Student: The target is the DNA-directed RNA polymerase RBP11-like dimerisation domain-containing protein from Aphidomorpha.

Target sequence: MTELLEDDVNIGPSELDRTFVFEDEGHTLGSLLTYILESFPETDFCAYSIRHPSENKIYLRLKVKNGHTVEDVFKRGFQELNQLLNHVKKTFNKAISTYEDTKATE

Starting minibinder: SKEEKEKEEKKEVQKVAGAVVLQENFGIPIDEAKEIMSKMFEDIEKSDDGEAVVEKYHQYALKNYPAIKSPKDDANALAIFLVAYLALKEVNN

Modelled complex:
Amino acid sequence: MTELLEDDVNIGPSELDRTFVFEDEGHTLGSLLTYILESFPETDFCAYSIRHPSENKIYLRLKVKNGHTVEDVFKRGFQELNQLLNHVKKTFNKAISTYEDTKATE
Amino acid sequence: SKEEKEKEEKKEVQKVAGAVVLQENFGIPIDEAKEIMSKMFEDIEKSDDGEAVVEKYHQYALKNYPAIKSPKDDANALAIFLVAYLALKEVNN
Repeated sequence: MTELLEDDVNIGPSELDRTFVFEDEGHTLGSLLTYILESFPETDFCAYSIRHPSENKIYLRLKVKNGHTVEDVFKRGFQELNQLLNHVKKTFNKAISTYEDTKATE
Repeated sequence: SKEEKEKEEKKEVQKVAGAVVLQENFGIPIDEAKEIMSKMFEDIEKSDDGEAVVEKYHQYALKNYPAIKSPKDDANALAIFLVAYLALKEVNN
């Protein structure tokens, strides 16, 4: 409670409901992270918004069920985002390797 | 120059890789997938805002390829275009 006295958006328990702000991000990060966080059974609500397109930042609200904290759920969500991107990168690198082998035999 | 030819070859590799990934994940015909990647790379090089270009091609794919239906498919498509953008950025580095 006391840690949120400066922010009316976070009047409730900060462990269960929080808005995260990401600088220099847009719909790409917002969509991916929201998708992942919404997939968790611990999540009550997750959505992102762009309040001012000129700000070049997003506001992501995460609300979680009792027995969990937004910090833990968000951290896991970010870890799963990295896993998704790494998986796609591995698939990309495999395709590159195959193409370079084929080109070398041409 | 020699360096310019190597850079262009690396970009071609990245375009083909992105196209293969689109085909494998969504069944997009390889010629169409190559065209998508080629156009995205051109737009990225002309733009000050690479993420806007990524979102443009993400939305194009959602509109034109019904295989991208579920939220998971939507997220995968976006991730593929993001990774392609980051790969091009690294080549241009």

All structures and binding effects here are computed rather than measured.

True or false: p.Val13Ala with p.Glu51Arg would boost the binder's affinity.

Tutor: True, predicted affinity rises greatly, and this variant becomes the parent. Binder Glu51, on helix 3, sits near the like-charged target Glu25, whereas Arg51 forms a salt bridge with it. On helix 1, Ala13 keeps valine's contact with target Tyr99 but loses Ile96. Relieving repulsion may help, though neither substitution is tested alone.

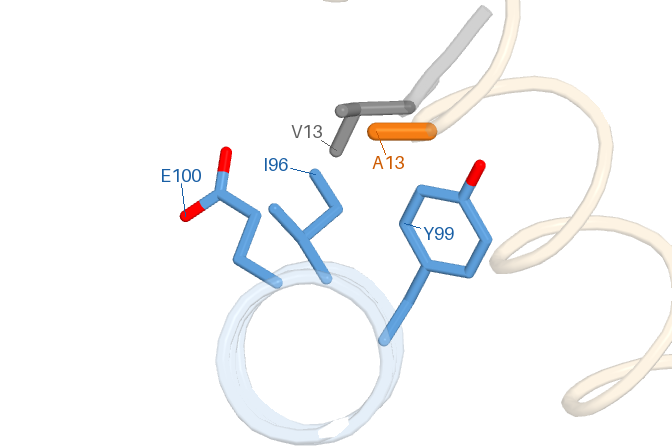
Binder p.Val13Ala beside target Ile96, Tyr99 and Glu100, with the old side chain gray, the new one orange and target residues blue. In every panel, a dashed line is a polar contact in that particular model; the discussion ignores those that don't recur across predictions.

Student: Does binding rise after p.Ile80Tyr with p.Ala87Lys?

Tutor: No, it is predicted to fall sharply, so the parent stays. On helix 4, Tyr80 reaches target Phe92 as well as Val88, and Lys87 adds a hydrogen bond to target Asn93. However, the salt bridge and some helix 1 packing disappear, suggesting that the added bulk displaces the binder.

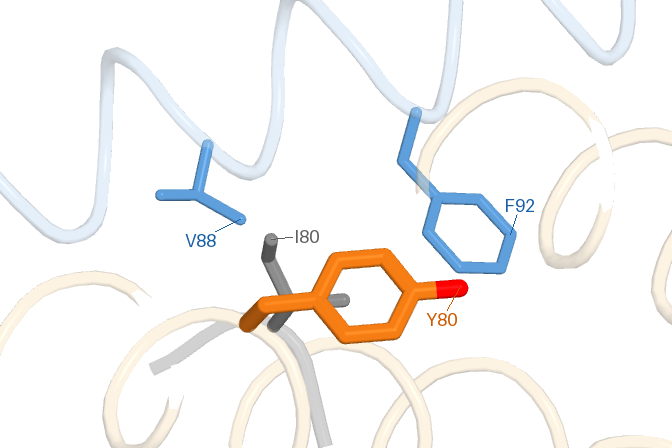
Binder p.Ile80Tyr with target Val88 and Phe92.

Student: Do p.Glu12Tyr and p.Val83Ala weaken or strengthen the grip?

Tutor: They weaken it greatly in the prediction, leaving no reliable bound arrangement. In the parent, Glu12 only grazes target Tyr99, while Val83 rests against target Val88 and Phe92. Losing that hydrophobic packing is a plausible but unproven cause.

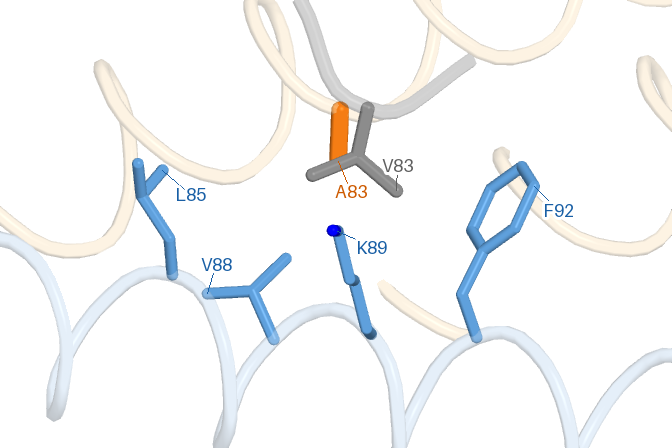
Binder p.Val83Ala with target Val88, Lys89 and Phe92.

Student: Does the variant with p.Gly18Ile and p.Leu78Met hold on more tightly?

Tutor: Seemingly not; its modelled grip loosens drastically, and its placement becomes uncertain. The parent's Gly18 skims target Phe92, and its Leu78 lies against target Thr28 and Leu32. Either replacement might fit poorly.

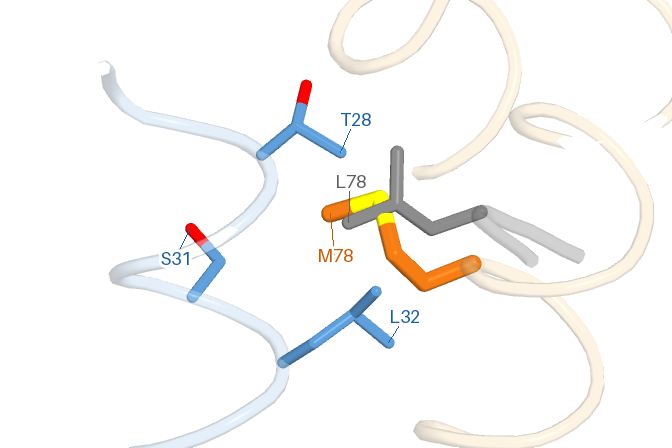
Binder p.Leu78Met with target Thr28, Ser31 and Leu32.

Student: Is binding gained or reduced with p.Ala13Phe?

Tutor: Greatly reduced, by prediction. Binder Ala13 sits against target Tyr99, but with phenylalanine no convincing complex emerges. A space that accepts alanine or valine is probably too small for a ring.

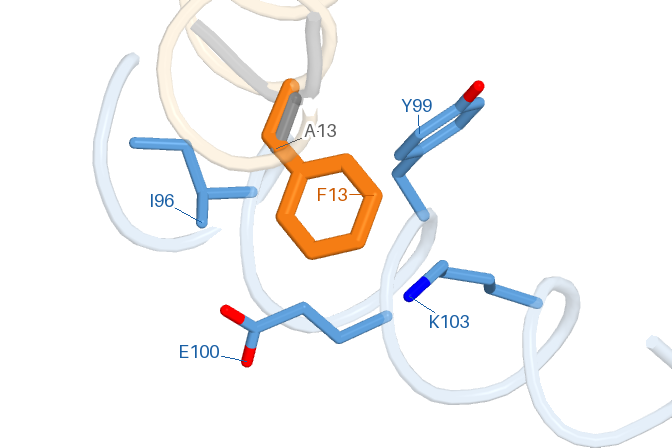
Binder p.Ala13Phe with target Ile96, Tyr99 and Glu100.

Student: True or false: p.Val16Glu with p.Ala17Gly would boost affinity.

Tutor: False; predicted affinity goes down. Binder Glu16 still meets target Tyr99, but Gly17 hardly reaches target Phe92, Ala95 and Ile96, where alanine nestles. Glycine removes a methyl group and tends to destabilize helices, although the new charge could also contribute.

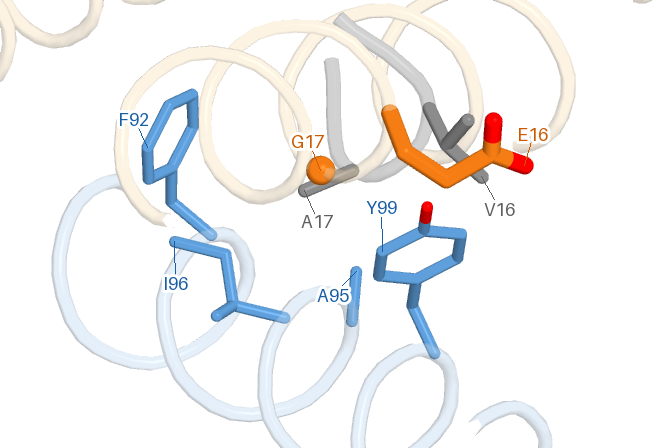
Binder p.Val16Glu and p.Ala17Gly with target Phe92, Ala95, Ile96 and Tyr99.

Student: Determine whether binding rises after p.Leu82Tyr.

Tutor: Yes, computed binding rises, making this the new parent. On helix 4, Tyr82 keeps leucine's contact with target Thr28 and extends to target Leu85. The ring probably helps by covering more hydrophobic surface.

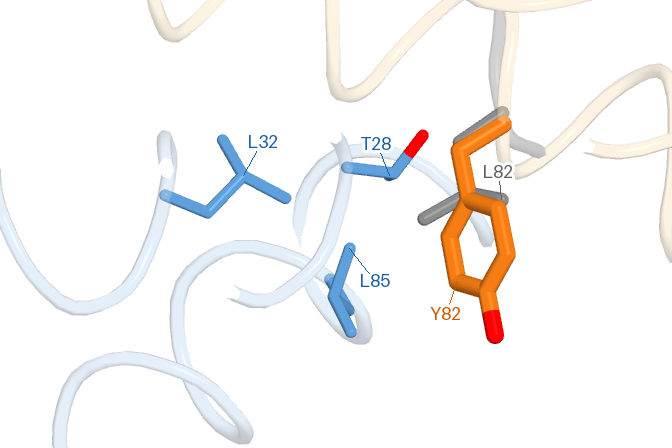
Binder p.Leu82Tyr with target Thr28, Leu32 and Leu85.

Student: Do p.Val21Leu and p.Arg51Glu weaken or strengthen the grip?

Tutor: Neither, the predicted grip is essentially unchanged, and the parent stays. Binder Leu21 adds target Phe92 to valine's contact with Thr91. Binder Glu51 gives up the bridge to target Glu25 and a backbone bond to Asp24, but hydrogen-bonds to target Thr28. Gains and losses may cancel in this round.

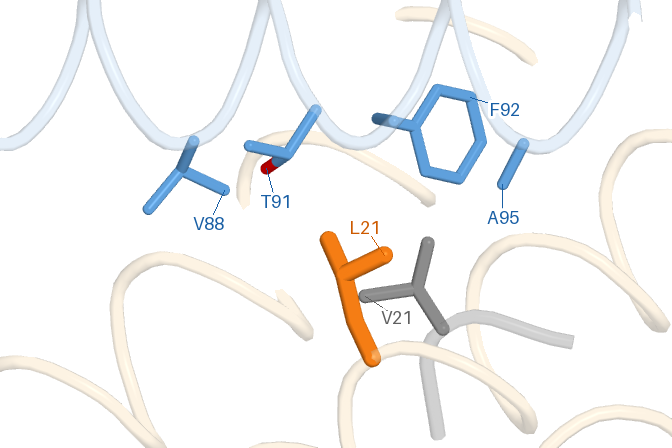
Binder p.Val21Leu with target Thr91 and Phe92.

Student: Does the p.Ala75Ser variant hold on more tightly?

Tutor: Seemingly not; its modelled grip loosens. Either side chain leans from helix 4 onto target Tyr35, so the contacts do not explain the loss. Partly burying a hydroxyl may be costly.

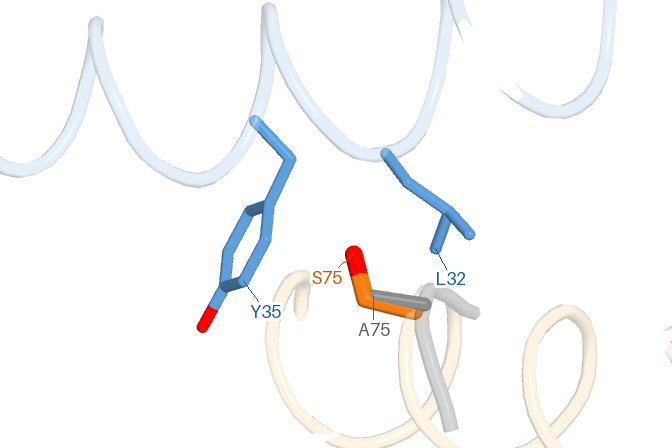
Binder p.Ala75Ser with target Leu32 and Tyr35.

Student: Is binding gained or reduced with p.Val83Tyr?

Tutor: Reduced, in the prediction. Tyrosine meets target Val88, Lys89 and Phe92 just as valine does. Elsewhere, binder Ile80 gains target Val88 while binder Pro71 leaves target Tyr35, hinting that the larger residue shifts helix 4.

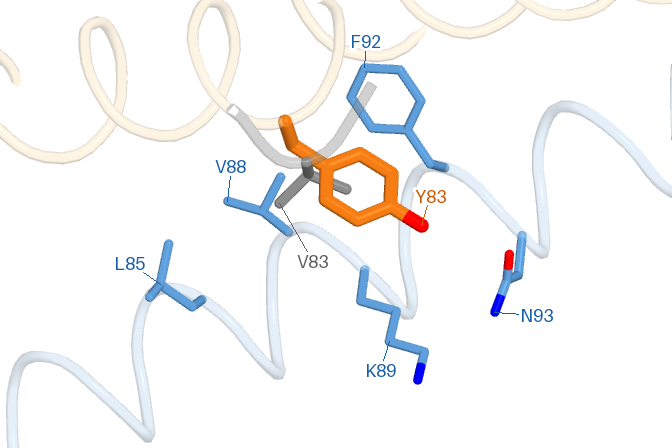
Binder p.Val83Tyr with target Val88, Lys89 and Phe92.

Student: True or false: p.Ala75Ser with p.Ala84Glu would boost affinity.

Tutor: False; expected affinity drops steeply. Binder Ser75 now only brushes target Leu32 and Tyr35, and Glu84 replaces alanine against target Phe92. Serine alone costs less, so placing a charge against that nonpolar ring probably adds harm.

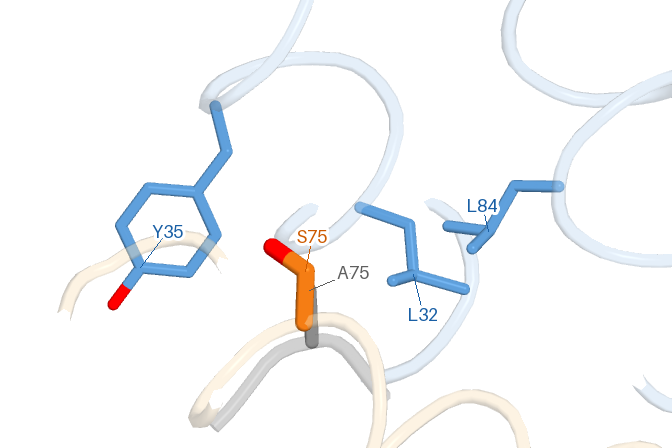
Binder p.Ala75Ser with target Leu32, Tyr35 and Leu84.

Student: Does binding rise after p.Pro71Phe?

Tutor: No, predicted binding falls a long way. Both residues touch target Tyr35, so the contacts offer no explanation. Proline's compact, rigid shape may suit this part of helix 4.

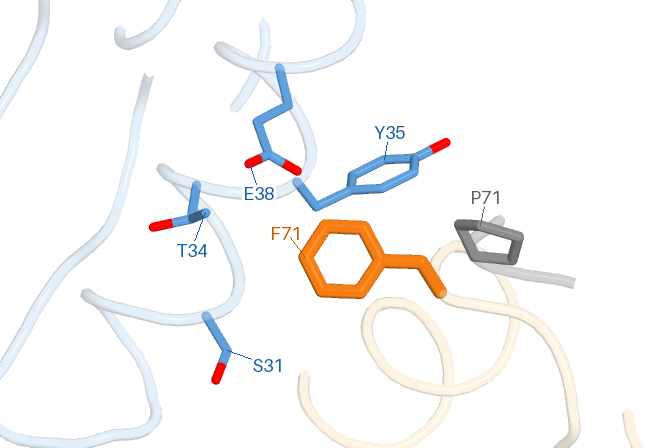
Binder p.Pro71Phe with target Tyr35 and Glu38.

Student: Does p.Tyr82Phe weaken or strengthen the grip?

Tutor: Neither, the computed grip is about the same, and the parent keeps tyrosine. Both rings cover target Thr28 and Leu85, which suggests that the hydroxyl is dispensable.

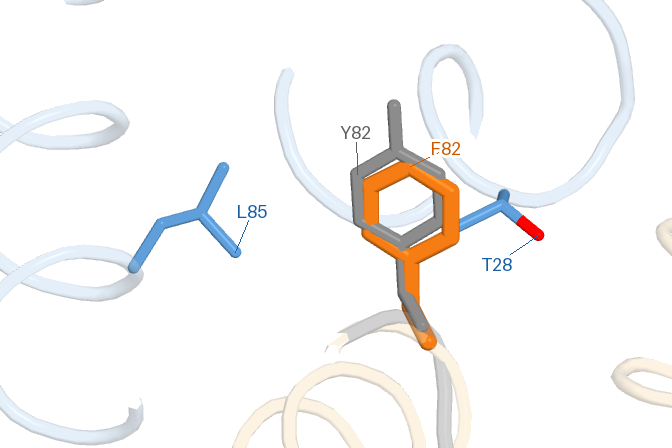
Binder p.Tyr82Phe with target Thr28 and Leu85.

Student: Does the variant with p.Lys72Tyr and p.Tyr82Thr hold on more tightly?

Tutor: Seemingly not; its predicted grip is far looser. Binder position 72 trades target Tyr35 for Leu84, while Thr82 keeps target Thr28 but loses Leu85. That fits a benefit from the ring at 82, though this round cannot separate the substitutions.

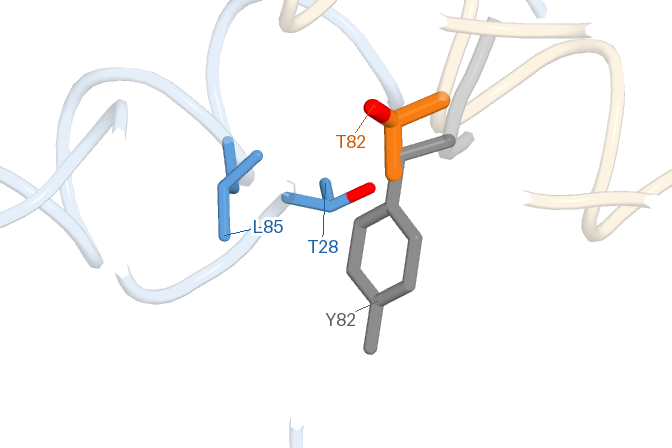
Binder p.Tyr82Thr with target Thr28 and Leu85.

Student: Is binding gained or reduced with p.Ala79Val and p.Val83Leu?

Tutor: Heavily reduced, as modelled. Binder Val79 adds target Leu32, Leu85 and Val88 to alanine's contact with Leu84, but binder Leu83 loses target Phe92. The extra contacts may reflect crowding along helix 4.

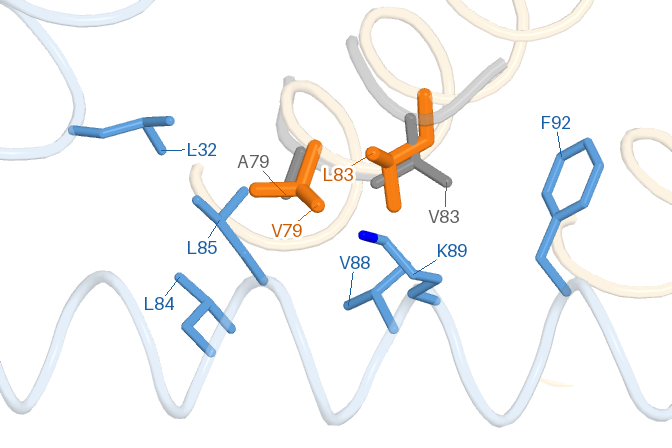
Binder p.Ala79Val and p.Val83Leu with target Leu32, Leu84, Val88 and Phe92.

Student: True or false: p.Val21Ile with p.Leu78Ser would boost affinity.

Tutor: False; predicted affinity plunges. Binder Ile21 gains target Phe92, while Ser78 stays on target Leu32 and swaps packing against target Thr28 for a hydrogen bond to its backbone. That bond may be a poor replacement for leucine's hydrophobic bulk, but isoleucine could share the blame.

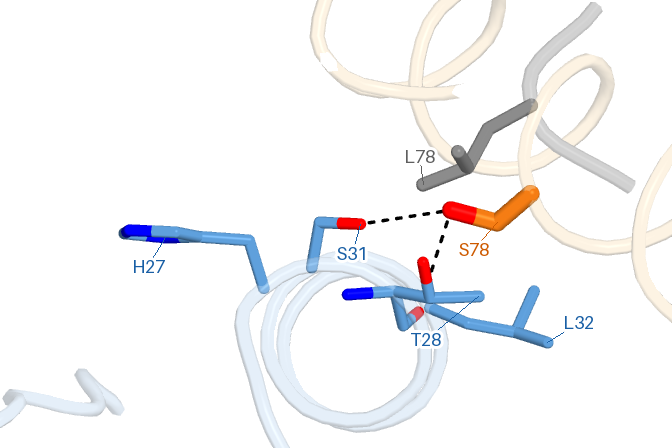
Binder p.Leu78Ser with target Thr28, Ser31 and Leu32.

Student: Determine whether binding rises after p.Glu55Asn with p.Lys72Val.

Tutor: No, computed binding falls sharply. The parent's Glu55, on helix 3, rests on target His27, and its Lys72 on target Tyr35. The shorter replacements scarcely reach those rings, and either loss could matter.

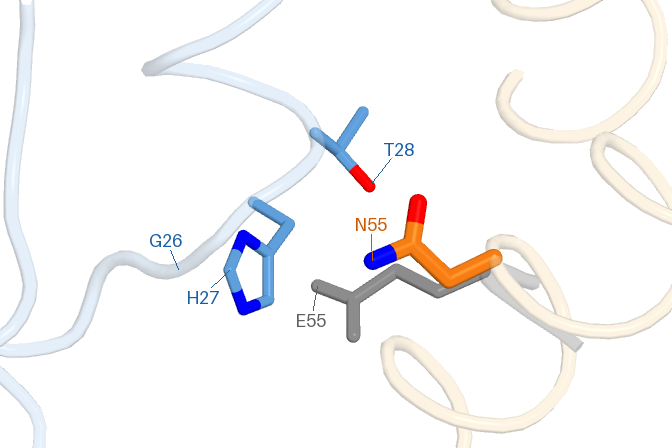
Binder p.Glu55Asn with target Gly26, His27 and Thr28.

Student: Does p.Glu55Lys weaken or strengthen the grip?

Tutor: It greatly weakens the predicted grip. Lysine still lies against target His27, so contact alone is not enough. This site may prefer a negative charge or glutamate's particular shape.

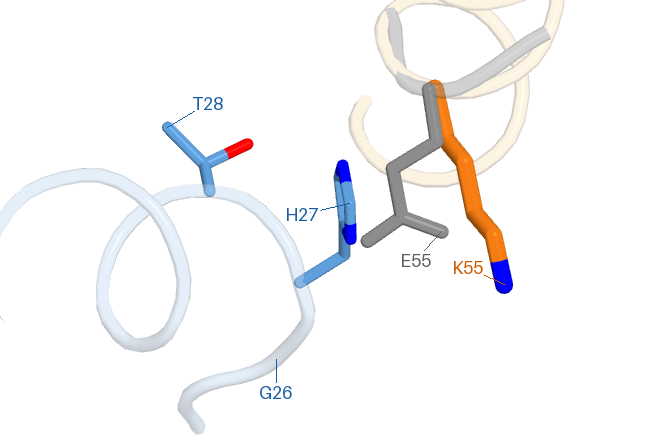
Binder p.Glu55Lys with target Gly26, His27 and Thr28.

Student: Does the variant with p.Val21Leu and p.Asp74Lys hold on more tightly?

Tutor: Seemingly yes; predicted binding improves, and it becomes the parent. Binder Leu21 reaches target Phe92 as well as Thr91, and Lys74 lies against target Tyr35, where aspartate has no steady partner. Binder His58 also gains that tyrosine. Lysine's long, positively charged side chain suits an aromatic ring, but the credit belongs to the pair.

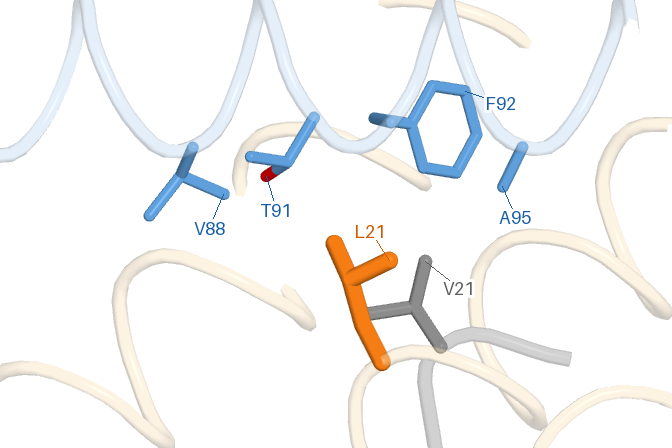
Binder p.Val21Leu with target Val88, Thr91, Phe92 and Ala95.

Student: Which design is best overall?

Tutor: This last parent, predicted to bind far better than the start. It carries p.Val13Ala, p.Val21Leu, p.Glu51Arg, p.Asp74Lys and p.Leu82Tyr.

Final sequence: SKEEKEKEEKKEAQKVAGAVLLQENFGIPIDEAKEIMSKMFEDIEKSDDGRAVVEKYHQYALKNYPAIKSPKDKANALAIFYVAYLALKEVNN

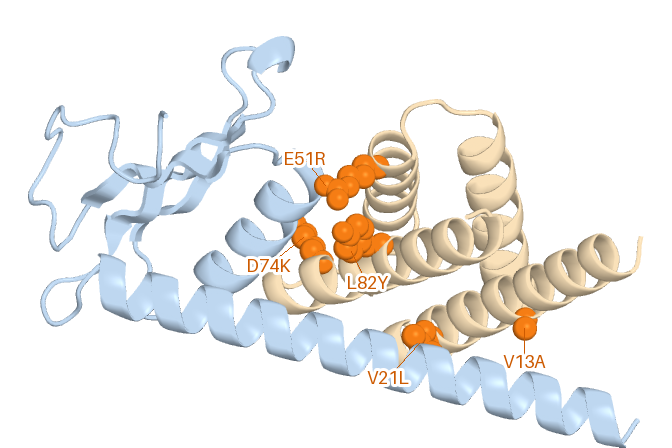
The final complex, with the target pale blue, the binder pale orange and side chains that differ from the start as orange spheres.

Student: What does this target want from a binder?

Tutor: The predictions favor a closely fitted, mostly hydrophobic face on helices 1 and 4. Around target Phe92 and Tyr99, that means small binder residues at 13, 17, 84 and 87 and valine at 16 and 83, with leucine accepted at 21. Toward target Thr28, Leu32, Leu84 and Leu85, they favor binder Leu78, Ala79 and an aromatic ring at 82.

Near target Tyr35, the favored binder has Pro71, Lys74 and Ala75, and against target His27 it keeps Glu55. Binder Arg51 suits the charge of target Glu25, though its own contribution is unresolved.

The predictions argue against rings at binder positions 13, 71 and 83, serine at 75, lysine at 55 and probably glutamate at 84. Paired substitutions also caution against trimming 17, 78, 82 or 83 and enlarging 79, 80 or 87.